A binder for this site has to cover greasy side chains while accommodating the charges right beside them. The target is ribosomal protein S18-alanine N-acetyltransferase from Candidatus Accumulibacter, possibly just one domain of it, and its surface mixes methionine, leucine and aromatic rings with acids and arginine. Burying the nonpolar groups can pay, but burying a charge without a partner is costly.

The target sequence: MSAVLAPRVEMLRMGSGDIDEMLAIENRVHPFPWTRGNFLDSIASGYSAWGCRVTGELIGYCVLMIAVDEAHLLNLTVAEKRQGMGFGARVLSHAMRVARQAGALILWLEVRPSNGKALALYRNFGFRQVGVRRGYYQATDGAEDALVMKHDLAEVSA

The starting design, a 66-residue minibinder: MIFSPAYNEIMRMLAEAETPPEGQNAYEVAKDYLDEGYLSDEEFKIILEEARRVLAEMAFRARKRQ

Co-folded model of the target and the binder:
Amino acid sequence: MSAVLAPRVEMLRMGSGDIDEMLAIENRVHPFPWTRGNFLDSIASGYSAWGCRVTGELIGYCVLMIAVDEAHLLNLTVAEKRQGMGFGARVLSHAMRVARQAGALILWLEVRPSNGKALALYRNFGFRQVGVRRGYYQATDGAEDALVMKHDLAEVSA
Amino acid sequence: MIFSPAYNEIMRMLAEAETPPEGQNAYEVAKDYLDEGYLSDEEFKIILEEARRVLAEMAFRARKRQ
Repeated sequence: MSAVLAPRVEMLRMGSGDIDEMLAIENRVHPFPWTRGNFLDSIASGYSAWGCRVTGELIGYCVLMIAVDEAHLLNLTVAEKRQGMGFGARVLSHAMRVARQAGALILWLEVRPSNGKALALYRNFGFRQVGVRRGYYQATDGAEDALVMKHDLAEVSA
Repeated sequence: MIFSPAYNEIMRMLAEAETPPEGQNAYEVAKDYLDEGYLSDEEFKIILEEARRVLAEMAFRARKRQ
């Protein structure tokens, strides 16, 4: 059986038992990481948390809030050593499918202008900038604006 | 525009909501009221926009830390 020789990539729902693994990645990737409490509150609030595992190893995750007829991508993270390998697109694609299946018409997110990799990812997926939240993010020199982006989920191919 | 007691109740629930489940609950009650005839279509449209705003702001606060 050669299935054991191919890496197994799975998107799995995350629960409170997965928080330590997510924190380990979060703390290495983000300059202002989510706390344990933020992850706990997200799961307790019923948000959709999904992890990407490669042969059991957590390599990326997202947290998605579906509310009314819209969705909000609250966190999308890929382990530092796994970036640039297409896993961000895999996680984002799954988040969009989950949101669409839940009936969301729009997926919203914020991103730092300085995060060129994330911007490229979102633009390649058809997200469009529609606004700015001034001083939204912490930065070493005070604050950084957030670009507000959206994607119309009713459009299957952009 | 004269707003119904049902409308005022929902808007109060949205104003008092501190968590996403509380905001979502206000929206779900509004849907029930619309189906039962206690809200007009115009009242529901305003409620829908307010619910989106309230929940979106909660989402923005949750993301601010990254």

Nothing here has been made or tested, so every structure and binding effect is a prediction.

The binder's second helix lies against target S45, Y47, M65, A67 and V68. Its third runs from the target's D69 and E70, past H72 and L74, to E110, R133 and Y136. Each trial mutates the current lead, initially the starting design, and is compared with it.

The first trial, P21F/A59S, produces essentially unaltered predicted binding. In the second helix, F21 keeps proline's contact with target S45 and extends to G46. In the third, S59 stays against target M65 and H72 and adds a hydrogen bond to the histidine, while binder Q66 loses target H30 and N75. The new contacts bring no net gain, and the lead stays.

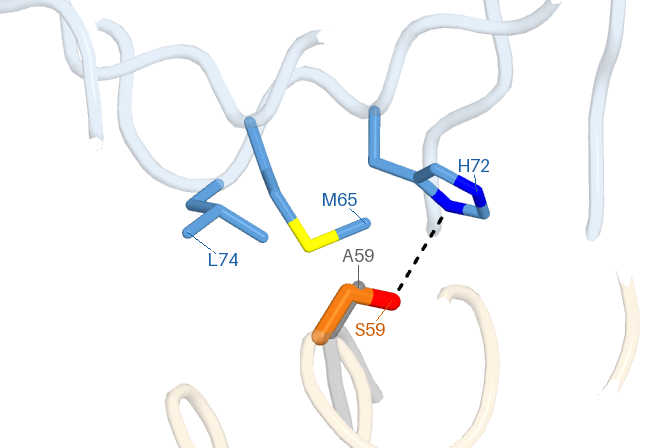
A59S beside target M65, H72 and L74, with the old side chain gray, the new one orange and target residues blue. The close-ups each come from a single predicted structure, whose polar contacts are dashed; only those that persist from model to model count as bonds in the text.

Swap in A56L/K64R and the design ends up a weaker predicted binder. In the third helix, A56 only grazes target H72, while K64 rests on target Y136 and hydrogen-bonds to it through the backbone. The variant cannot be placed reliably on the target, so the contacts offer no explanation and neither mutation can be singled out.

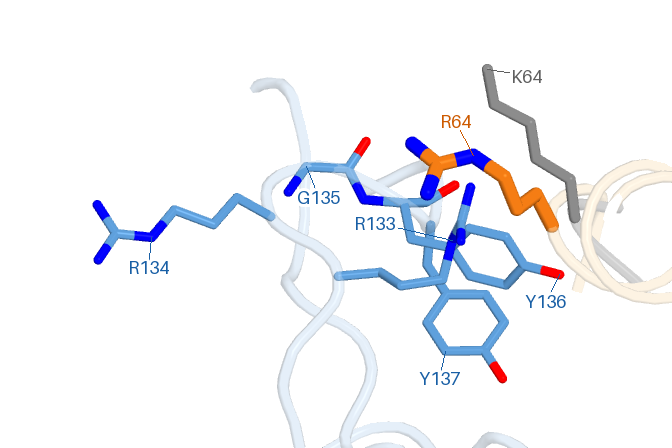
K64R, laid onto the earlier design's pose, near target R133 through Y137.

The modelled complex bearing P20L is likely no different in strength from the lead's. Leucine covers target Y47 and M65 as proline does, one nonpolar group replacing another. Elsewhere, binder R63 gains target Y136 and binder K64 gains H30 and W34, while binder P21 leaves target S45.

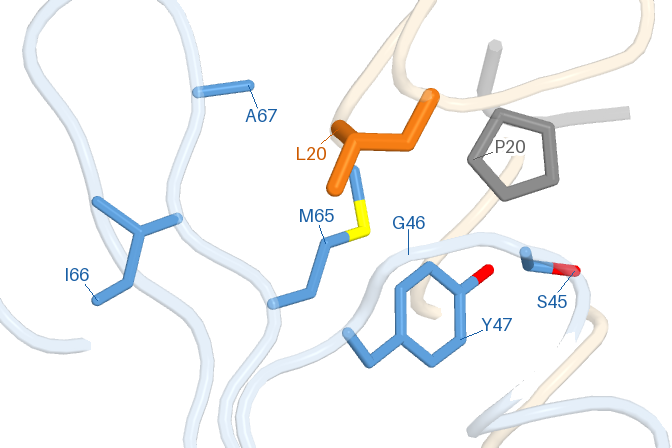
P20L among target S45, G46, Y47, M65, I66 and A67.

Once R52E is introduced, the predicted interaction weakens sharply. R52, in the third helix, forms a salt bridge with target D69 and lies against E70. No dependable pose emerges for the variant, but charge repulsion is a reasonable inference, since glutamate would bring another acid to an already acidic spot.

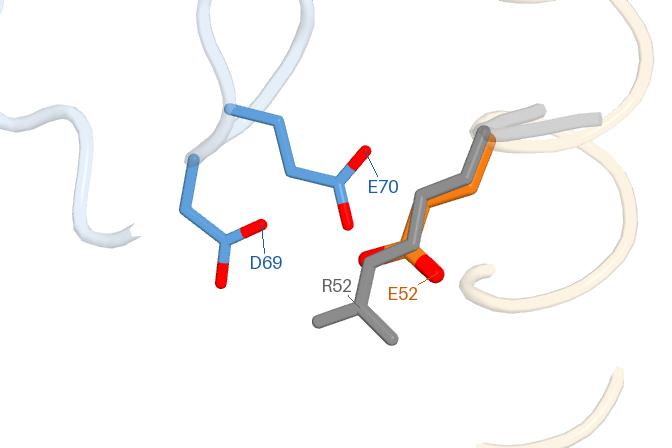
R52E next to target D69 and E70.

A62P makes for a much worse binder in the model. A62 has only glancing contact with target W34 and L74, and the variant's placement is uncertain. Proline lacks the amide hydrogen that a helix needs, so it may distort the third helix just before binder R63, which pairs with target E110.

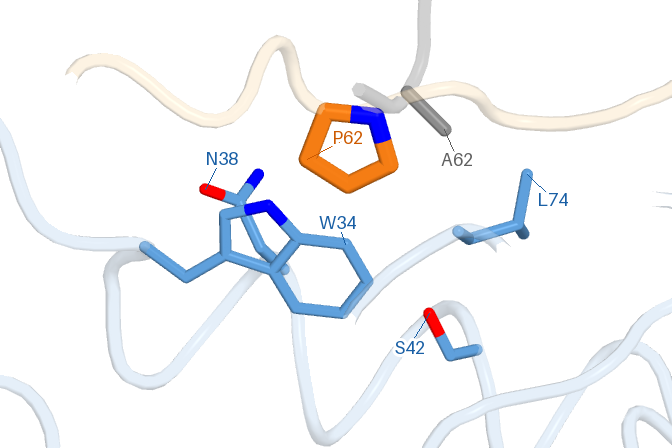
A62P near target W34, N38, S42 and L74.

Should A56R be adopted, the target is expected to be held more tightly. Where alanine hardly reaches target H72, arginine lies along H72 and W108 and forms a salt bridge with E70. Its long stem and charged tip seem well suited to rings that border an acid. Although binder P21 and Q66 lose contacts, this becomes the current lead.

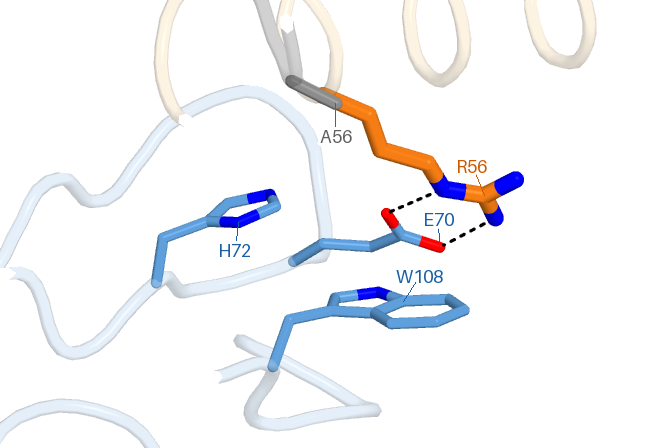
A56R with target E70, H72 and W108.

F60G/R65G produces tighter predicted binding. G60 gives up phenylalanine's contact with target E110 and R133 but keeps the backbone hydrogen bond to Y136. In the binder's tail, G65 loses arginine's salt bridge to target E26 and its contact with W34, merely brushing H30, F32 and R112. Lost contacts don't explain an improvement, and the credit can't be divided. Both glycines go forward.

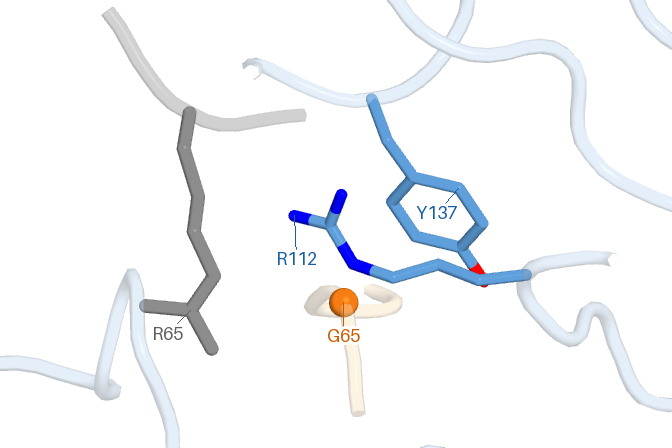
R65G, with the old binder laid onto the new pose, near target R112 and Y137.

Swap in R52Q/A59E and the design ends up a far weaker predicted binder, with no trustworthy pose. Glutamine cannot keep R52's salt bridge to target D69, and glutamate puts a larger, charged group where A59 nestles against target M65 and H72. Either could be responsible.

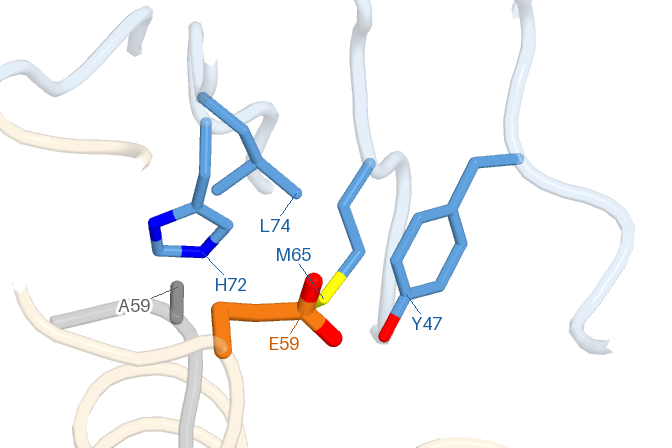
A59E, laid onto the earlier design's pose, among target Y47, M65, H72 and L74.

The modelled complex bearing L55F/R63L is likely looser than the lead's. In the third helix, F55 covers target M65, A67 and V68 just as leucine does, though binder A59 slips off M65. R63 lies against target L74 and E110 and hydrogen-bonds to the backbone of L73, L74 and E110, with a backbone bond to Y136 too. L63 has only a backbone hydrogen bond to target W34. Losing that polar network is the likelier cause, though the mutations aren't tried separately.

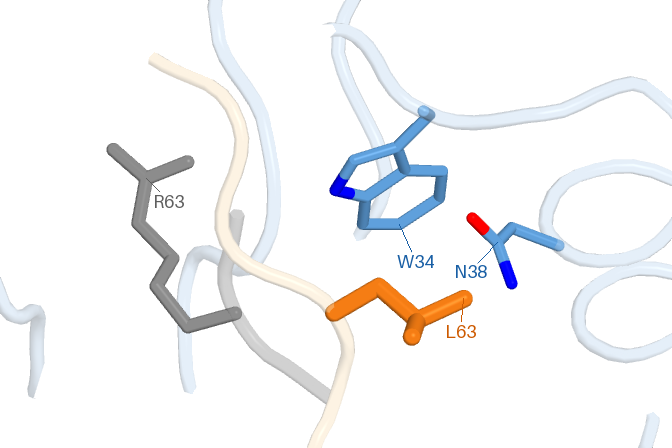
R63L, with the old binder laid onto the new pose, near target W34 and N38.

Once G60R is introduced, the predicted interaction persists about unaltered. Arginine keeps glycine's backbone hydrogen bond to target Y136 and adds contact with Y136 and R133. It also sets its positive charge close to that of target R133, which may cancel the benefit.

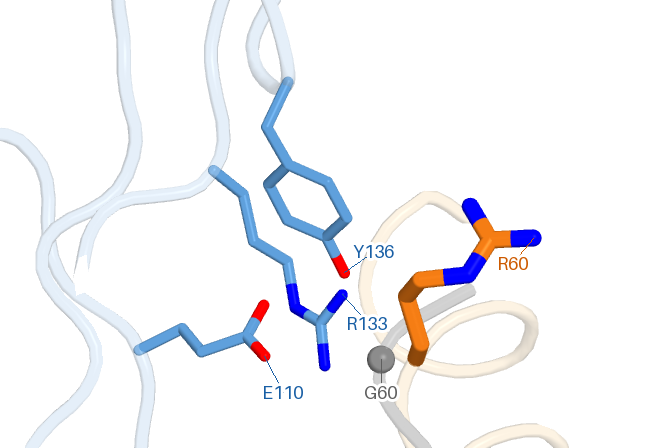
G60R beside target E110, R133 and Y136.

P21T/Q66S makes for a practically unchanged binder in the model. T21, like proline, only skims target S45. At the binder's tip, Q66 brushes target H30, N75, L76, T77 and R112, whereas S66 brushes N38. Binder R63 picks up target L109, but both mutated positions look peripheral.

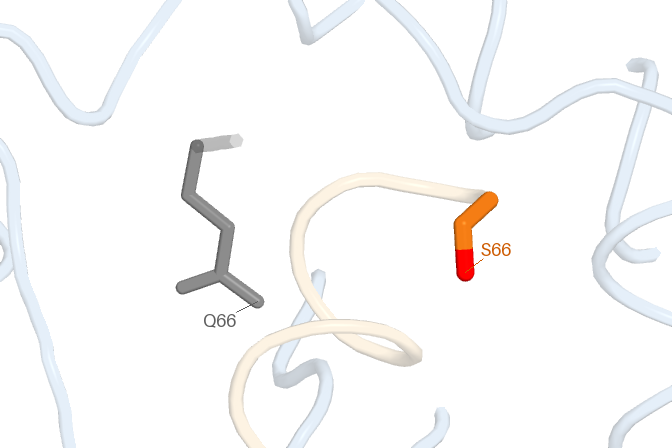
Q66S, with the old binder laid onto the new pose and no target residue close enough to draw.

Should P21T/R56I be adopted, the target is expected to be held far more weakly. The variant finds no reliable pose. Since T21 is tolerated in the previous trial, suspicion falls on I56, which is short, branched and uncharged. It cannot reproduce arginine's salt bridge to target E70 and may fit poorly against H72 and W108.

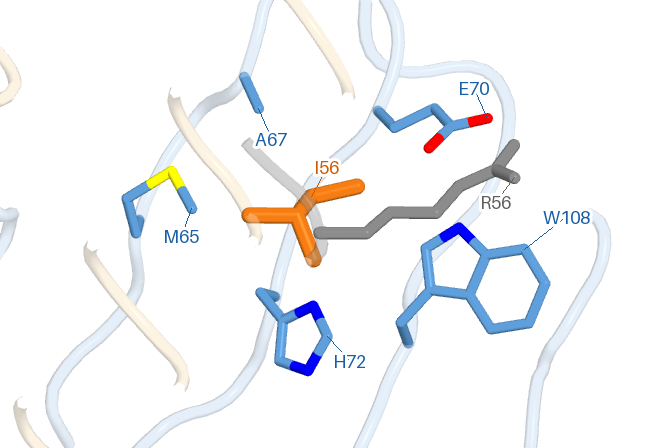
R56I among target M65, A67, E70, H72 and W108.

R52N produces weaker predicted binding. Asparagine touches target V68 and E70 and hydrogen-bonds to D69, but the salt bridge is gone. A neutral hydrogen bond appears to be an incomplete substitute for a positive charge beside these acids.

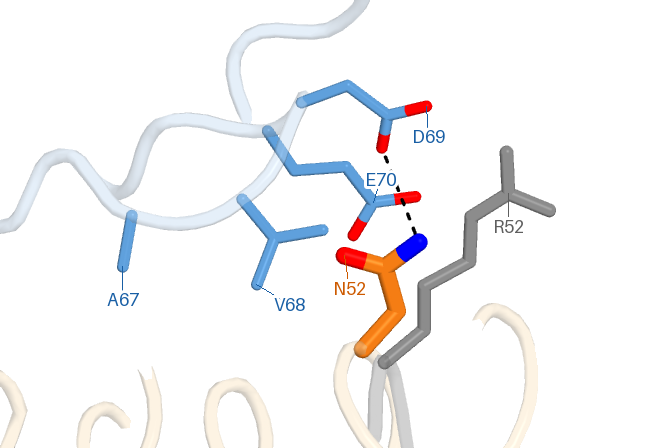
R52N alongside target A67, V68, D69 and E70.

Swap in Y27I/Q66I and the design ends up a weaker predicted binder. In the second helix, I27 still meets target V68, as tyrosine does. I66 trades glutamine's faint contacts for equally faint ones with target N38 and D41, and binder A62 gains target Y47. None of this clearly accounts for the decline.

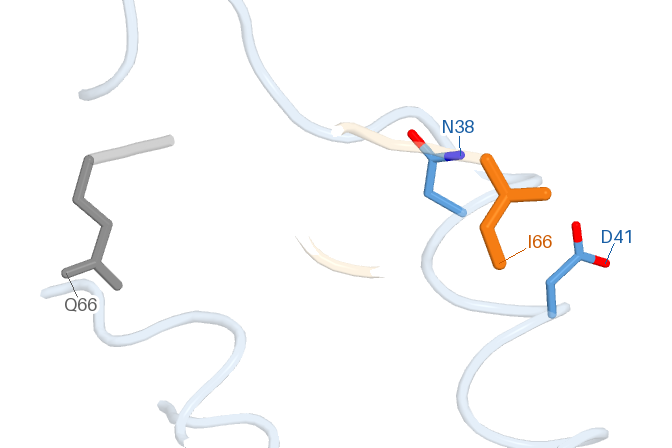
Q66I, with the old binder laid onto the new pose, near target N38 and D41.

The modelled complex bearing P20L, now on a lead carrying R56, G60 and G65, is likely looser than that lead's. Leucine keeps target Y47 and M65 and adds A67. Binder M58 also reaches target M65, and binder Q66 makes a backbone hydrogen bond with target F32. The added contacts leave the loss unexplained, but a mutation that is neutral in one design evidently need not be in another.

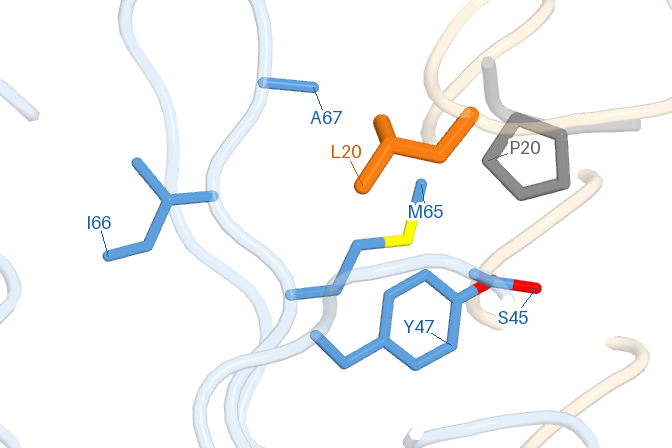
P20L with target S45, Y47, M65, I66 and A67.

Once R52Y/K64H is introduced, the predicted interaction weakens greatly. Y52 lies across target V68, D69 and E70, replacing the salt bridge with a hydrogen bond to D69. Whereas K64 just grazes target W34 in the lead, H64 rests on Y136 and hydrogen-bonds to its backbone. The binder shifts, bringing its T19 onto target S45 and its A62 onto Y47. The missing charge at 52 is a plausible culprit, though H64 may contribute.

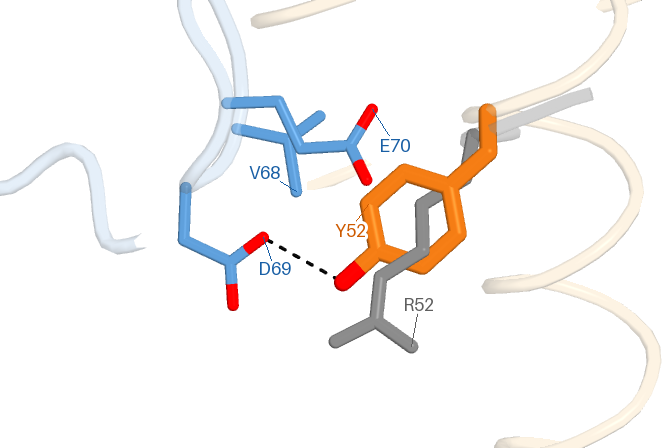
R52Y against target V68, D69 and E70.

A59M makes for a much worse binder in the model. Methionine keeps alanine's contacts with target M65 and H72 and reaches L74. Binder R63 gains target Y136, but binder L55 loses target M65. With serine tolerated here earlier, the likely reading is that space is tight and a long side chain disturbs the surrounding fit.

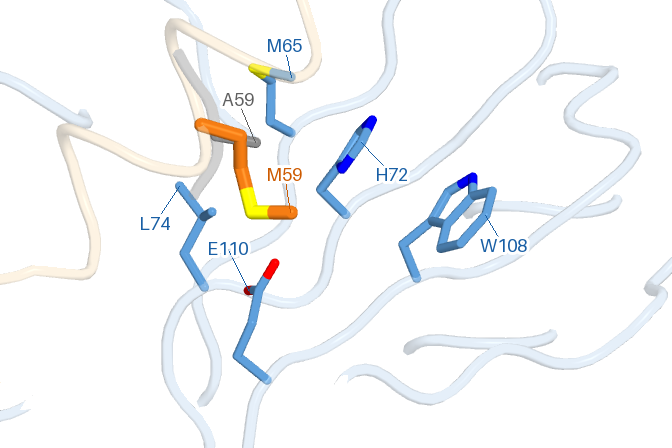
A59M among target M65, H72, L74, W108 and E110.

Should R52Y/A62N be adopted, the target is expected to be held far more weakly. Y52 again exchanges the salt bridge for a hydrogen bond to target D69. N62 leaves alanine's contact with target L74 to lie against W34, with hydrogen bonds to W34 and Y47, and binder R63 gains target Y136. The blame can't be apportioned, but every replacement of R52 has come with a predicted loss.

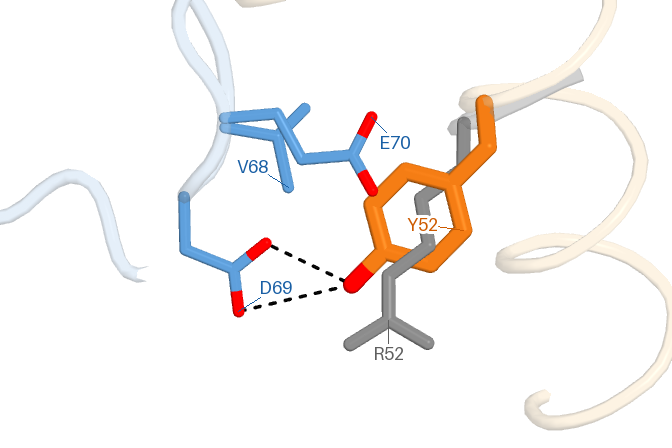
R52Y near target V68, D69 and E70.

P5E/G60S produces tighter predicted binding. Position 5, in the first helix, has no steady target contact as either proline or glutamate. S60 keeps the backbone hydrogen bond to target Y136 and adds hydrogen bonds to E110, R133 and Y136, while binder R63 gains target L109. A small hydroxyl that both donates and accepts suits this mixed-charge corner, so serine is the more obvious explanation, although an indirect effect of E5 can't be excluded. Both are kept.

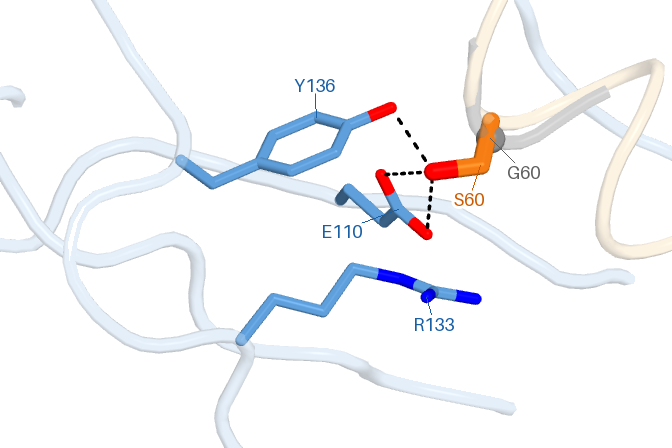
G60S with target E110, R133 and Y136.

That leaves P5E/A56R/F60S/R65G as the best design, with a confidently modelled interface and far better predicted binding than the start.

Its sequence: MIFSEAYNEIMRMLAEAETPPEGQNAYEVAKDYLDEGYLSDEEFKIILEEARRVLREMASRARKGQ

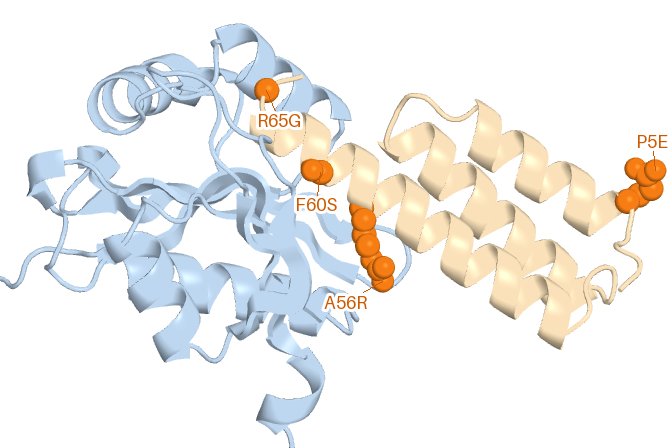
The final complex, with the target pale blue, the binder pale orange and side chains that differ from the start as orange spheres.

For this target, the predictions favor a third helix that presents arginines to the acids. Binder R52 pairs with target D69 and E70, R56 pairs with E70 while lying along H72 and W108, and R63 pairs with E110 and hydrogen-bonds to the target's backbone. The evidence is most direct for 52 and 56, each of which was changed alone.

Between the arginines, the predictions favor small residues: alanine at 59 against target M65 and H72, alanine at 62 against L74, and serine at 60 among E110, R133 and Y136. Binder P20, Y27 and L55 cover the nonpolar stretch of target Y47, M65, A67 and V68, and binder E57 pairs with target R133. Positions 21 and 66 appear to offer little.

The changes to avoid, going by these models, are an acidic or neutral residue at 52, a purely greasy one at 56 or 63, bulk at 59 and proline at 62. Extra contacts alone are a poor guide, because several designs that gain them are predicted to bind less well.